The target is a maleylpyruvate isomerase family mycothiol-dependent enzyme from Actinomycetes.

Target sequence: MEQFAHGQDIADALGTRLERGASMAHLVVFAVLTRDFGYQSRGLTPPAEEFRFEITGPSGEVWAYGPEDAEQRVSGPAEDFCLLVTRRRHRDDLAVTATGSLADHWLDVAQAYRGPAGPGRQPGQFARVTV

Starting nanobody, numbered sequentially along the chain: QVQLQESGGGSVQPGGSLTLSCAASGYDDSMLIDGWFRQAPGKENEGVAAILIDTGRATYADSVKGRFTISRDNAKDTVYLRMNSLKPEDTAIYYCASFRLDLDSWELERYWGQGTQVTVSS

Predicted structure:
């Protein structure tokens, strides 16, 4: 006999469903604000230039942060961007792109958490099937 | 247990100003970011402004840059959103949120207030 324990379990499930669409938007803001963590964890100096982030949400809306005229730019689908900044996929397996050498290097060091970077993922480890 | 309470919402005419406040309790050292997000009818949740708790570094959405200012009083655990030059498209429910990233599950742990309505209309 399967039973939900209480109304709290139902409310938690509803809250989780409502939050899933917003989860990527929140992690995008988090990752933009914590841009410098990947440099700091490696003893590197963060770039002085601000980056422009243009991240496409699941409904096609673009979430944009940073100066519109920035030379250093990062763009791509929100899901791919989130996988990048949590270091769950290598940039070569993702549709995240960069303009400018500083933003390009950031794709290798992006890390939306404090502490050691860890080994990361290898190219091709989770190759995307593109349609 | 983290609890967040927004206040300061209301109705104003275009060009008006409001300041939202978010009082927090139950914070611990793992909370990294406070932010303001908004939900307009028929639109996805949008990040408006966010601030790193320890350094005060902030970021803003294009739509509010130059008009909105986020700030934090660390002694009171209160985050503010000063909104100037309000436009009808700023009409939304505004939510205070606080975040940390769970490194084991890679899920963003979020704590929300109940929201406060901001309405900009003539």
């Amino acid at each position: 006999m399967e039973q939900f324990a209480h109304g709290q379990d139902i409310a938690d499930a509803l809250g989780t469903r409502l939050e899933r669409g917003a989860s990527m938007a929140h992690l995008v803001v988090f990752a933009v604000l914590t841009r410098d963590f990947g440099y700091q964890s490696r003893g590197l100096t963060p770039p002085a230039e601000e980056f422009r982030f243009e991240i496409t949400g699941p409904s096609g809306e673009v979430w944009a942060y940073g100066p519109e005229d920035a030379e250093q730019r990062v763009s791509g689908p929100a899901e791919d961007f989130c996988l990048l900044v949590t270091r769950r996929r290598h940039r070569d397996d993702l549709a995240v792109t960069a303009t400018g050498s500083l933003a390009d290097h950031w794709l290798d060091v992006a890390q939306a958490y404090r502490g050691p970077a860890g080994p990361g993922r290898q190219p091709g480890q989770f190759a995307r099937v593109t349609v | 247990q983290v609890q967040l309470q927004e206040s300061g919402g209301g109705s104003v005419q275009p060009g008006g100003s409001l300041t939202l406040s978010c009082a927090a309790s139950g914070y611990d050292d793992s909370m990294l970011i406070d932010g303001w997000f908004r939900q307009a009818p028929g639109k996805e949740n949008e990040g408006v402004a966010a601030i790193l708790i320890d350094t005060g570094r902030a970021t803003y959405a294009d739509s509010v840059k130059g008009r909105f200012t986020i700030s934090r009083d660390n002694a009171k655990d209160t985050v503010y959103l000063r909104m100037n030059s309000l436009k009808p498209e700023d009409t939304a429910i505004y939510y205070c949120a606080s975040f940390r990233l769970d490194l084991d599950s890679w899920e963003l742990e979020r704590y929300w207030g109940q929201g406060t309505q901001v309405t900009v209309s003539s």

All structures and binding effects described here are computed, not measured.

## Candidate 1: the CDR3 loop

D104E+W106P comes out ahead of the starting design in the prediction and becomes the reference for later substitutions. Proline keeps tryptophan's contacts with target T86 and Y113, giving up R88, and may stiffen the loop. Neither acid at 104 touches the target consistently, while binder D62 gains a backbone hydrogen bond with target A64. The two substitutions' contributions cannot be separated.

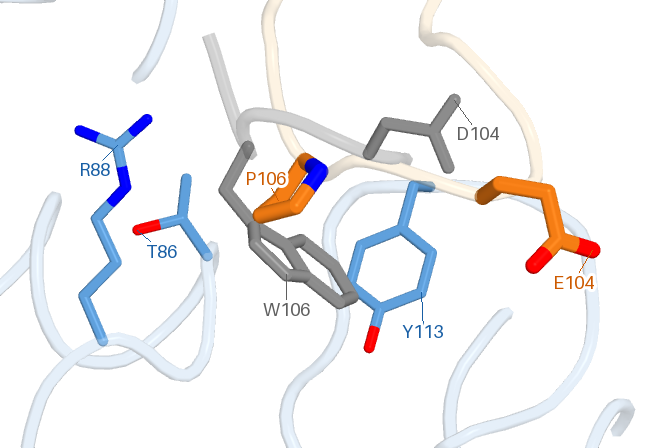
D104E+W106P near target T86, R88 and Y113, with the old binder overlaid on the new pose, old side chains gray, new ones orange and target residues blue. Here and below, any dashes link polar atoms that lie close in one sampled model; only those that persist from model to model count as bonds in the text.

## Candidate 2: along CDR3

With D102N+S105T+R110P, predicted affinity is far lower, and the binder cannot be placed reliably. Binder D102 and S105 have no lasting contacts in the reference, but R110 lies against target S23 and H26. Proline removes that long side chain and restricts the backbone, making it the likeliest cause.

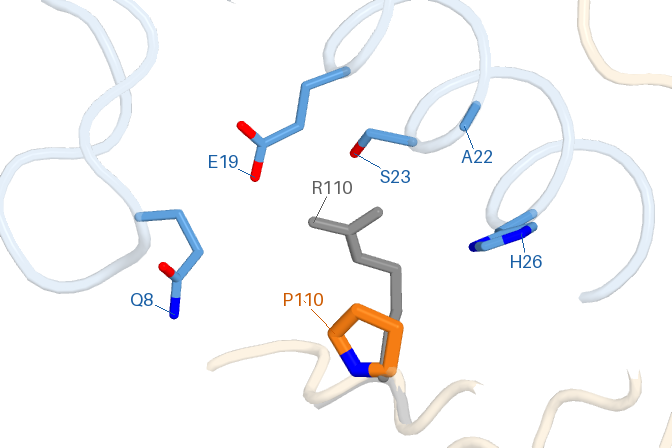
R110P, overlaid on the earlier pose, near target E19, S23 and H26.

## Candidate 3: branched side chains

A58T+L101I+L103T improves the modelled interface and becomes the reference. The binder repositions, with I101 keeping target F30 and Y113 but leaving A112. Threonine at 103 only grazes target R114 and G115, where leucine rested on R114, and position 58 stays marginal. These contacts do not explain the gain.

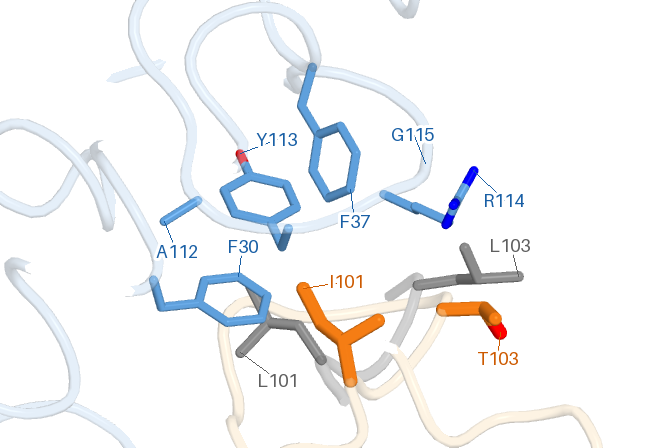
L101I+L103T near target F30, Y113, R114 and G115.

## Candidate 4: tryptophan at 108

L108W leaves predicted affinity essentially unchanged and is not kept. Leucine touches target F30, whereas tryptophan touches L27, apparently an even exchange of nonpolar contacts.

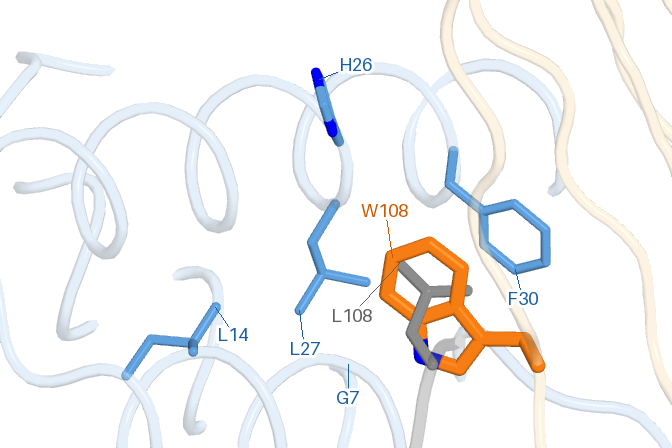
L108W near target H26, L27 and F30.

## Candidate 5: arginine at 106

P106R comes out level in the prediction, so proline stays. Arginine retains target T86 and Y113 and adds hydrogen bonds involving the T86–R88 stretch. It also brings its positive charge near target R87, and binder D62 loses its bond with target A64. Gains and costs may cancel.

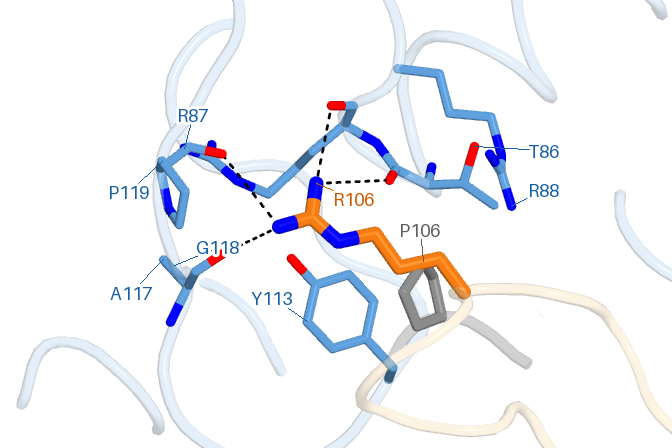
P106R near target T86, R87, R88 and Y113.

## Candidate 6: nonpolar groups in CDR3

Predicted affinity decreases with S105L+L108V+E109Y, and the reference stands. Valine preserves leucine's contact with target F30, but L105 loses serine's faint touch on target Y113, and Y109, like glutamate, finds no regular partner. The added hydrophobic surface may simply remain exposed.

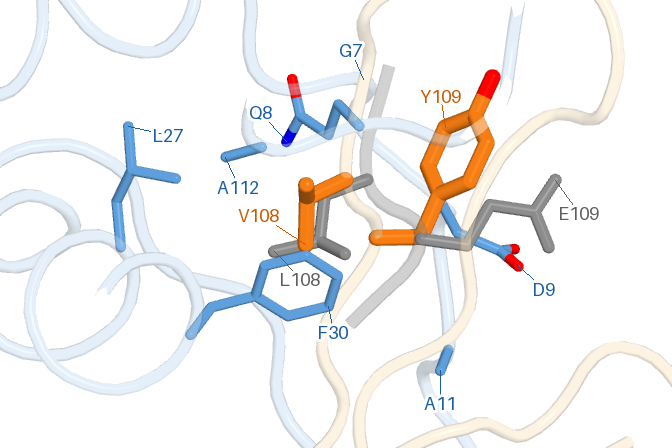
L108V+E109Y near target L27 and F30.

## Candidate 7: the end of CDR3

The modelled interface deteriorates with E109Y+R110T, which is set aside. Binder R110 lies along target S23 and H26 and hydrogen-bonds to both, while the shorter threonine keeps only a contact with H26. Y109 merely brushes target H6. The lost bonds are a plausible cause, although both candidates containing E109Y fall behind.

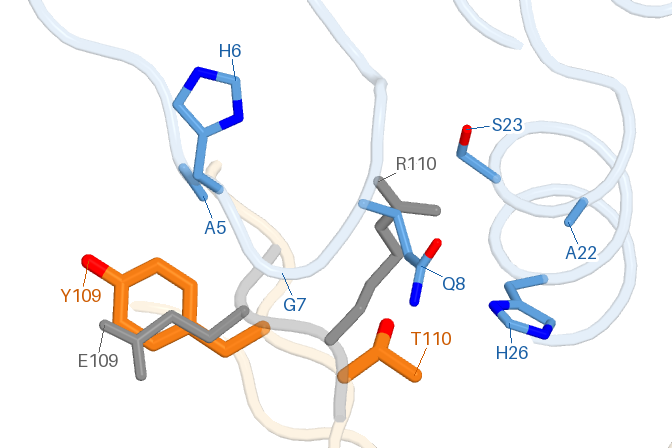
E109Y+R110T near target H6, S23 and H26.

## Candidate 8: tyrosine in CDR2

T59Y comes out behind in the prediction and is dropped. Tyrosine keeps threonine's contacts with target V32 and L33 and adds Y65. Nothing in these contacts accounts for the decline, which shows that touching more of the target need not help.

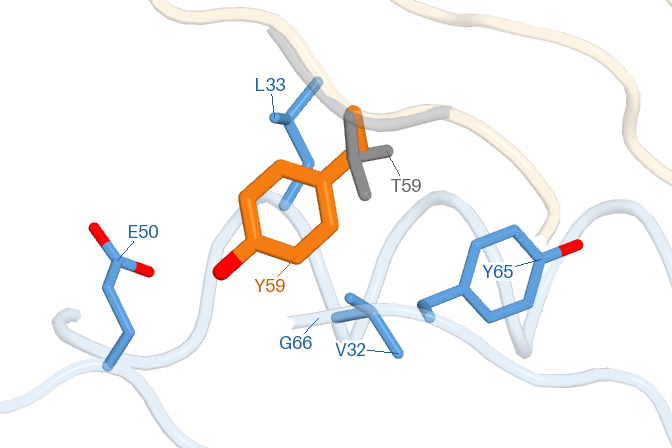
T59Y near target V32, L33 and Y65.

## Candidate 9: CDR1 and CDR3

Predicted affinity holds steady with L32Q+F99S+T103L, and the reference is retained. In a different pose, Q32 trades leucine's contacts with target F30 and F37 for a hydrogen bond to R114. Binder S99 loses most of phenylalanine's contact with target H26 and F30, R110 loses its bond to H26, and position 103 remains peripheral. The new polar bond may offset some of these losses.

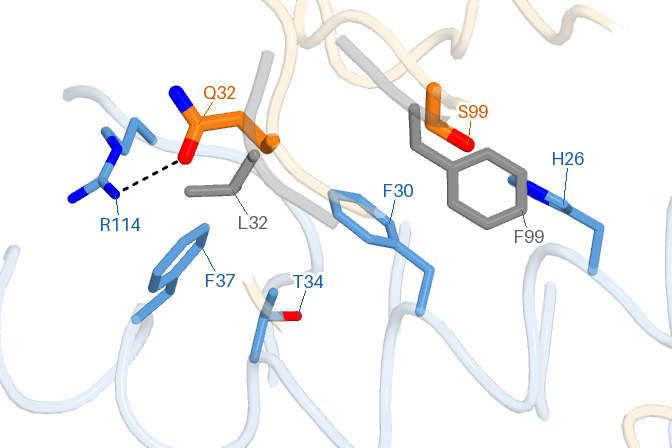
L32Q+F99S near target H26, F30, F37 and R114.

## Candidate 10: isoleucine and paired tyrosines

For L52I+P106Y+E107Y, predicted affinity is lower, and none is kept. Binder I52 meets target L33 as leucine does, but the binding geometry changes. Y106 abandons proline's site at target T86 and Y113 for I10, and position 107, previously unengaged, reaches target A13 and R17. The new patch seems a poor replacement.

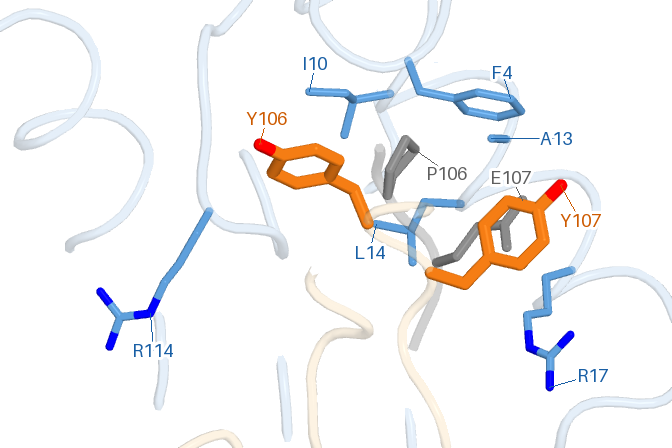
P106Y+E107Y near target I10, A13 and R17, with the old binder overlaid on the new pose.

## Candidate 11: phenylalanine in CDR1

L32F increases predicted affinity and becomes the reference. Leucine touches target F30 and F37, yet phenylalanine makes no persistent target contact. Instead, binder I101 moves from target Y113 to F37, and binder R57 no longer sits near the like-charged target R35. The benefit therefore appears indirect, perhaps arising from how the loops settle.

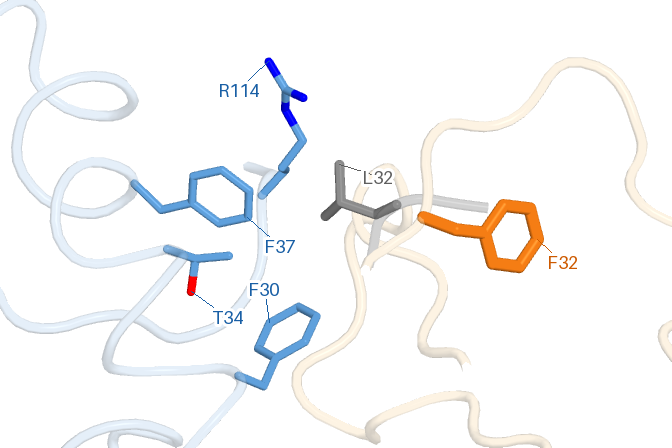
L32F near target F30, T34 and F37.

## Candidate 12: arginine at 106 again

With F32 now present, P106R comes out behind in the prediction and is discarded. Arginine again keeps proline's partners and bonds to the target's T86–R88 stretch, but the binder shifts. Binder D54 gains a salt bridge with target R114, while binder K43 loses one with target E61 and binder D62 leaves target A64. A substitution that is neutral in one background can cost in another, here possibly by disturbing distant framework contacts.

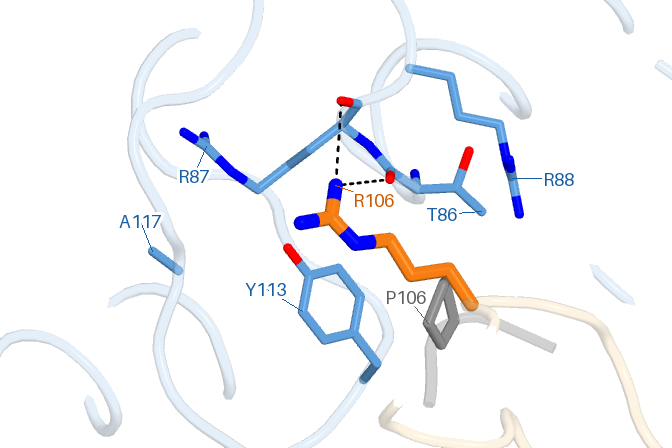
P106R near target T86, R87, R88 and Y113.

## Candidate 13: CDR2 and CDR3

T59R+F99Y+E104D makes the modelled interface deteriorate sharply, so the reference stays. Binder R59 keeps target L33, adds V32 and forms a salt bridge with E50. However, Y99 loses phenylalanine's contact with target F30, and the shorter D104 leaves target R114 and G115, barely reaching P116. Binder Y95 and R110 also lose their hydrogen bonds to target H26. Together these losses probably outweigh the salt bridge.

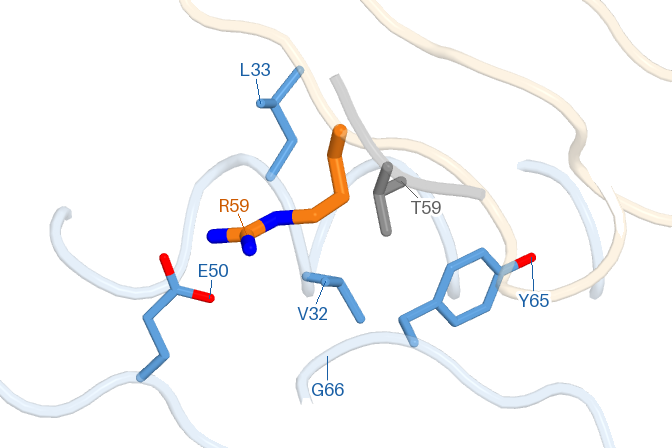
T59R near target V32, L33 and E50.

## Candidate 14: positions 100 and 108

Predicted affinity decreases steeply with R100M+L108S, which is not adopted. In this reference, binder L108 spans target H26, L27 and F30, and the small, polar serine holds none of them. Methionine loses only R100's glancing contact with F30. The missing leucine is the more likely cause, though it is not tested alone.

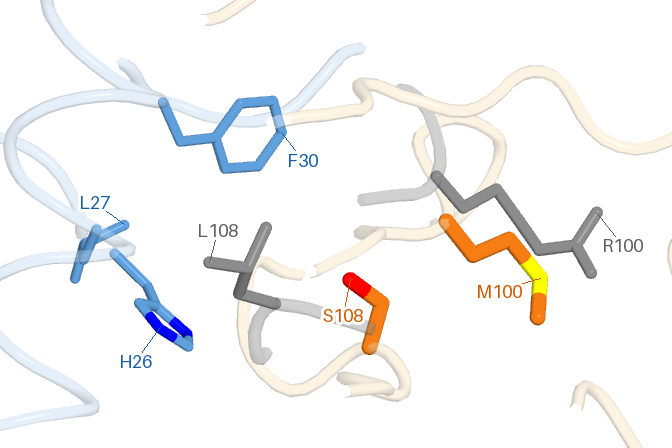
R100M+L108S near target H26, L27 and F30.

## Candidate 15: arginine at 99

F99R gives lower predicted affinity, and phenylalanine stays. Arginine keeps target H26 and F30, adds L27 and hydrogen-bonds to H26. As the binder realigns, however, its L108 loses target L27 and F30, and its Y95 loses the bond to H26. Arginine seems to gain contacts at its neighbours' expense.

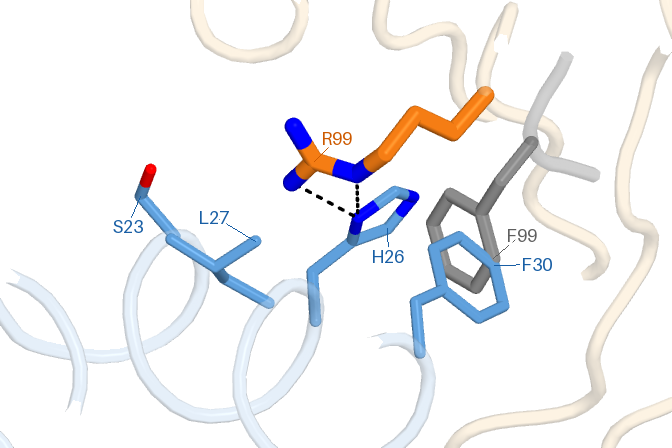
F99R near target H26, L27 and F30.

## Candidate 16: tryptophan at 106

P106W, which restores the starting residue, comes out far behind in the prediction and is not kept. Tryptophan holds target Y113 but loses T86. The binder moves, and its K43, D62 and Y95 lose interactions with target E61, A64 and H26, respectively. This single substitution suggests that compact proline helps the loop and framework engage at once.

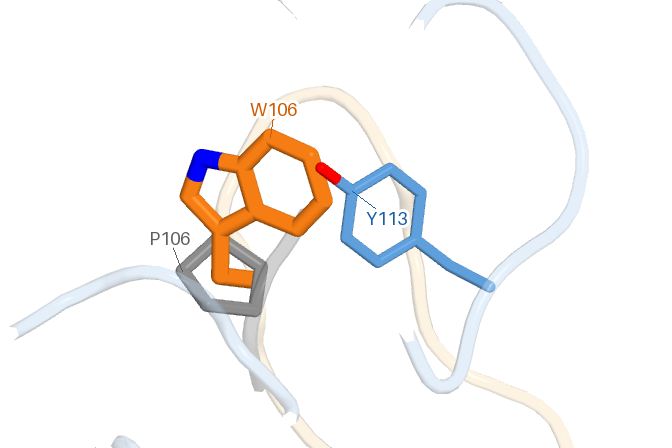
P106W near target Y113, with the old binder overlaid on the new pose.

## Candidate 17: leucines in CDR3

The modelled interface deteriorates with I101L+T103L, leaving the reference in place. Binder L101 keeps target F37 but exchanges F30 for R114. L103 lacks the backbone hydrogen bond that T103 now makes with target R114, and binder Y95 loses its bond to target H26. Branching close to the backbone, shared by isoleucine and threonine, may suit this loop's shape.

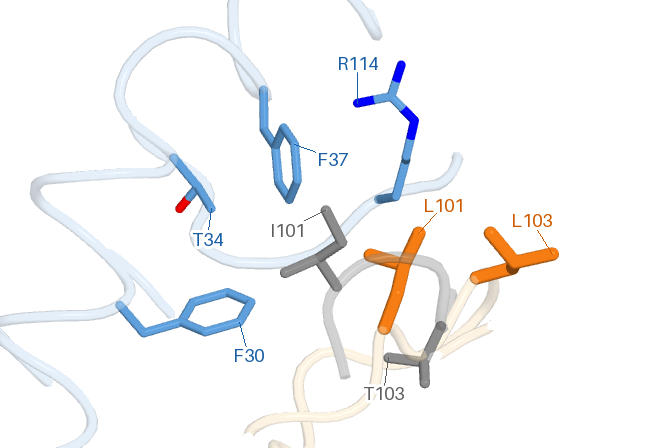
I101L+T103L near target F30, F37 and R114.

## What the predictions favor

The best design is candidate 11, carrying L32F+A58T+L101I+L103T+D104E+W106P. Its predicted affinity is far higher than that of the starting design, and its interface is modelled with confidence.

Final sequence: QVQLQESGGGSVQPGGSLTLSCAASGYDDSMFIDGWFRQAPGKENEGVAAILIDTGRTTYADSVKGRFTISRDNAKDTVYLRMNSLKPEDTAIYYCASFRIDTESPELERYWGQGTQVTVSS

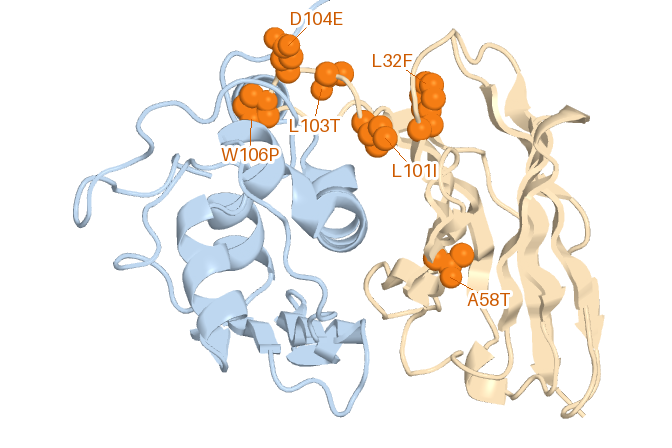
The final complex, with the target pale blue, the binder pale orange and side chains that differ from the start as orange spheres.

The predictions favor nonpolar cover for the target helix running from H26 to F37, supplied by binder I33, F37, F99, I101 and L108. Position 108 accepts leucine or tryptophan, and phenylalanine at 32 appears to help indirectly. Target H26 also takes hydrogen bonds, from binder Y95 and the long side chain of R110.

Near target T86 and Y113–G115, the preferred loop has T103, E104 and, with the clearest support, a compact proline at 106. The framework adds salt bridges from binder K43 to target E61 and from binder D62 to target R52, although these binder positions are never varied.

The predictions argue against bulky residues at 59 or 106 and against arginine at 99. Shortening R110 or making 108 small and polar also looks unfavorable, though both are tested only in combination. Above all, they discourage a new local contact that comes at the cost of the interactions around target H26 and F30 or along the binder's framework.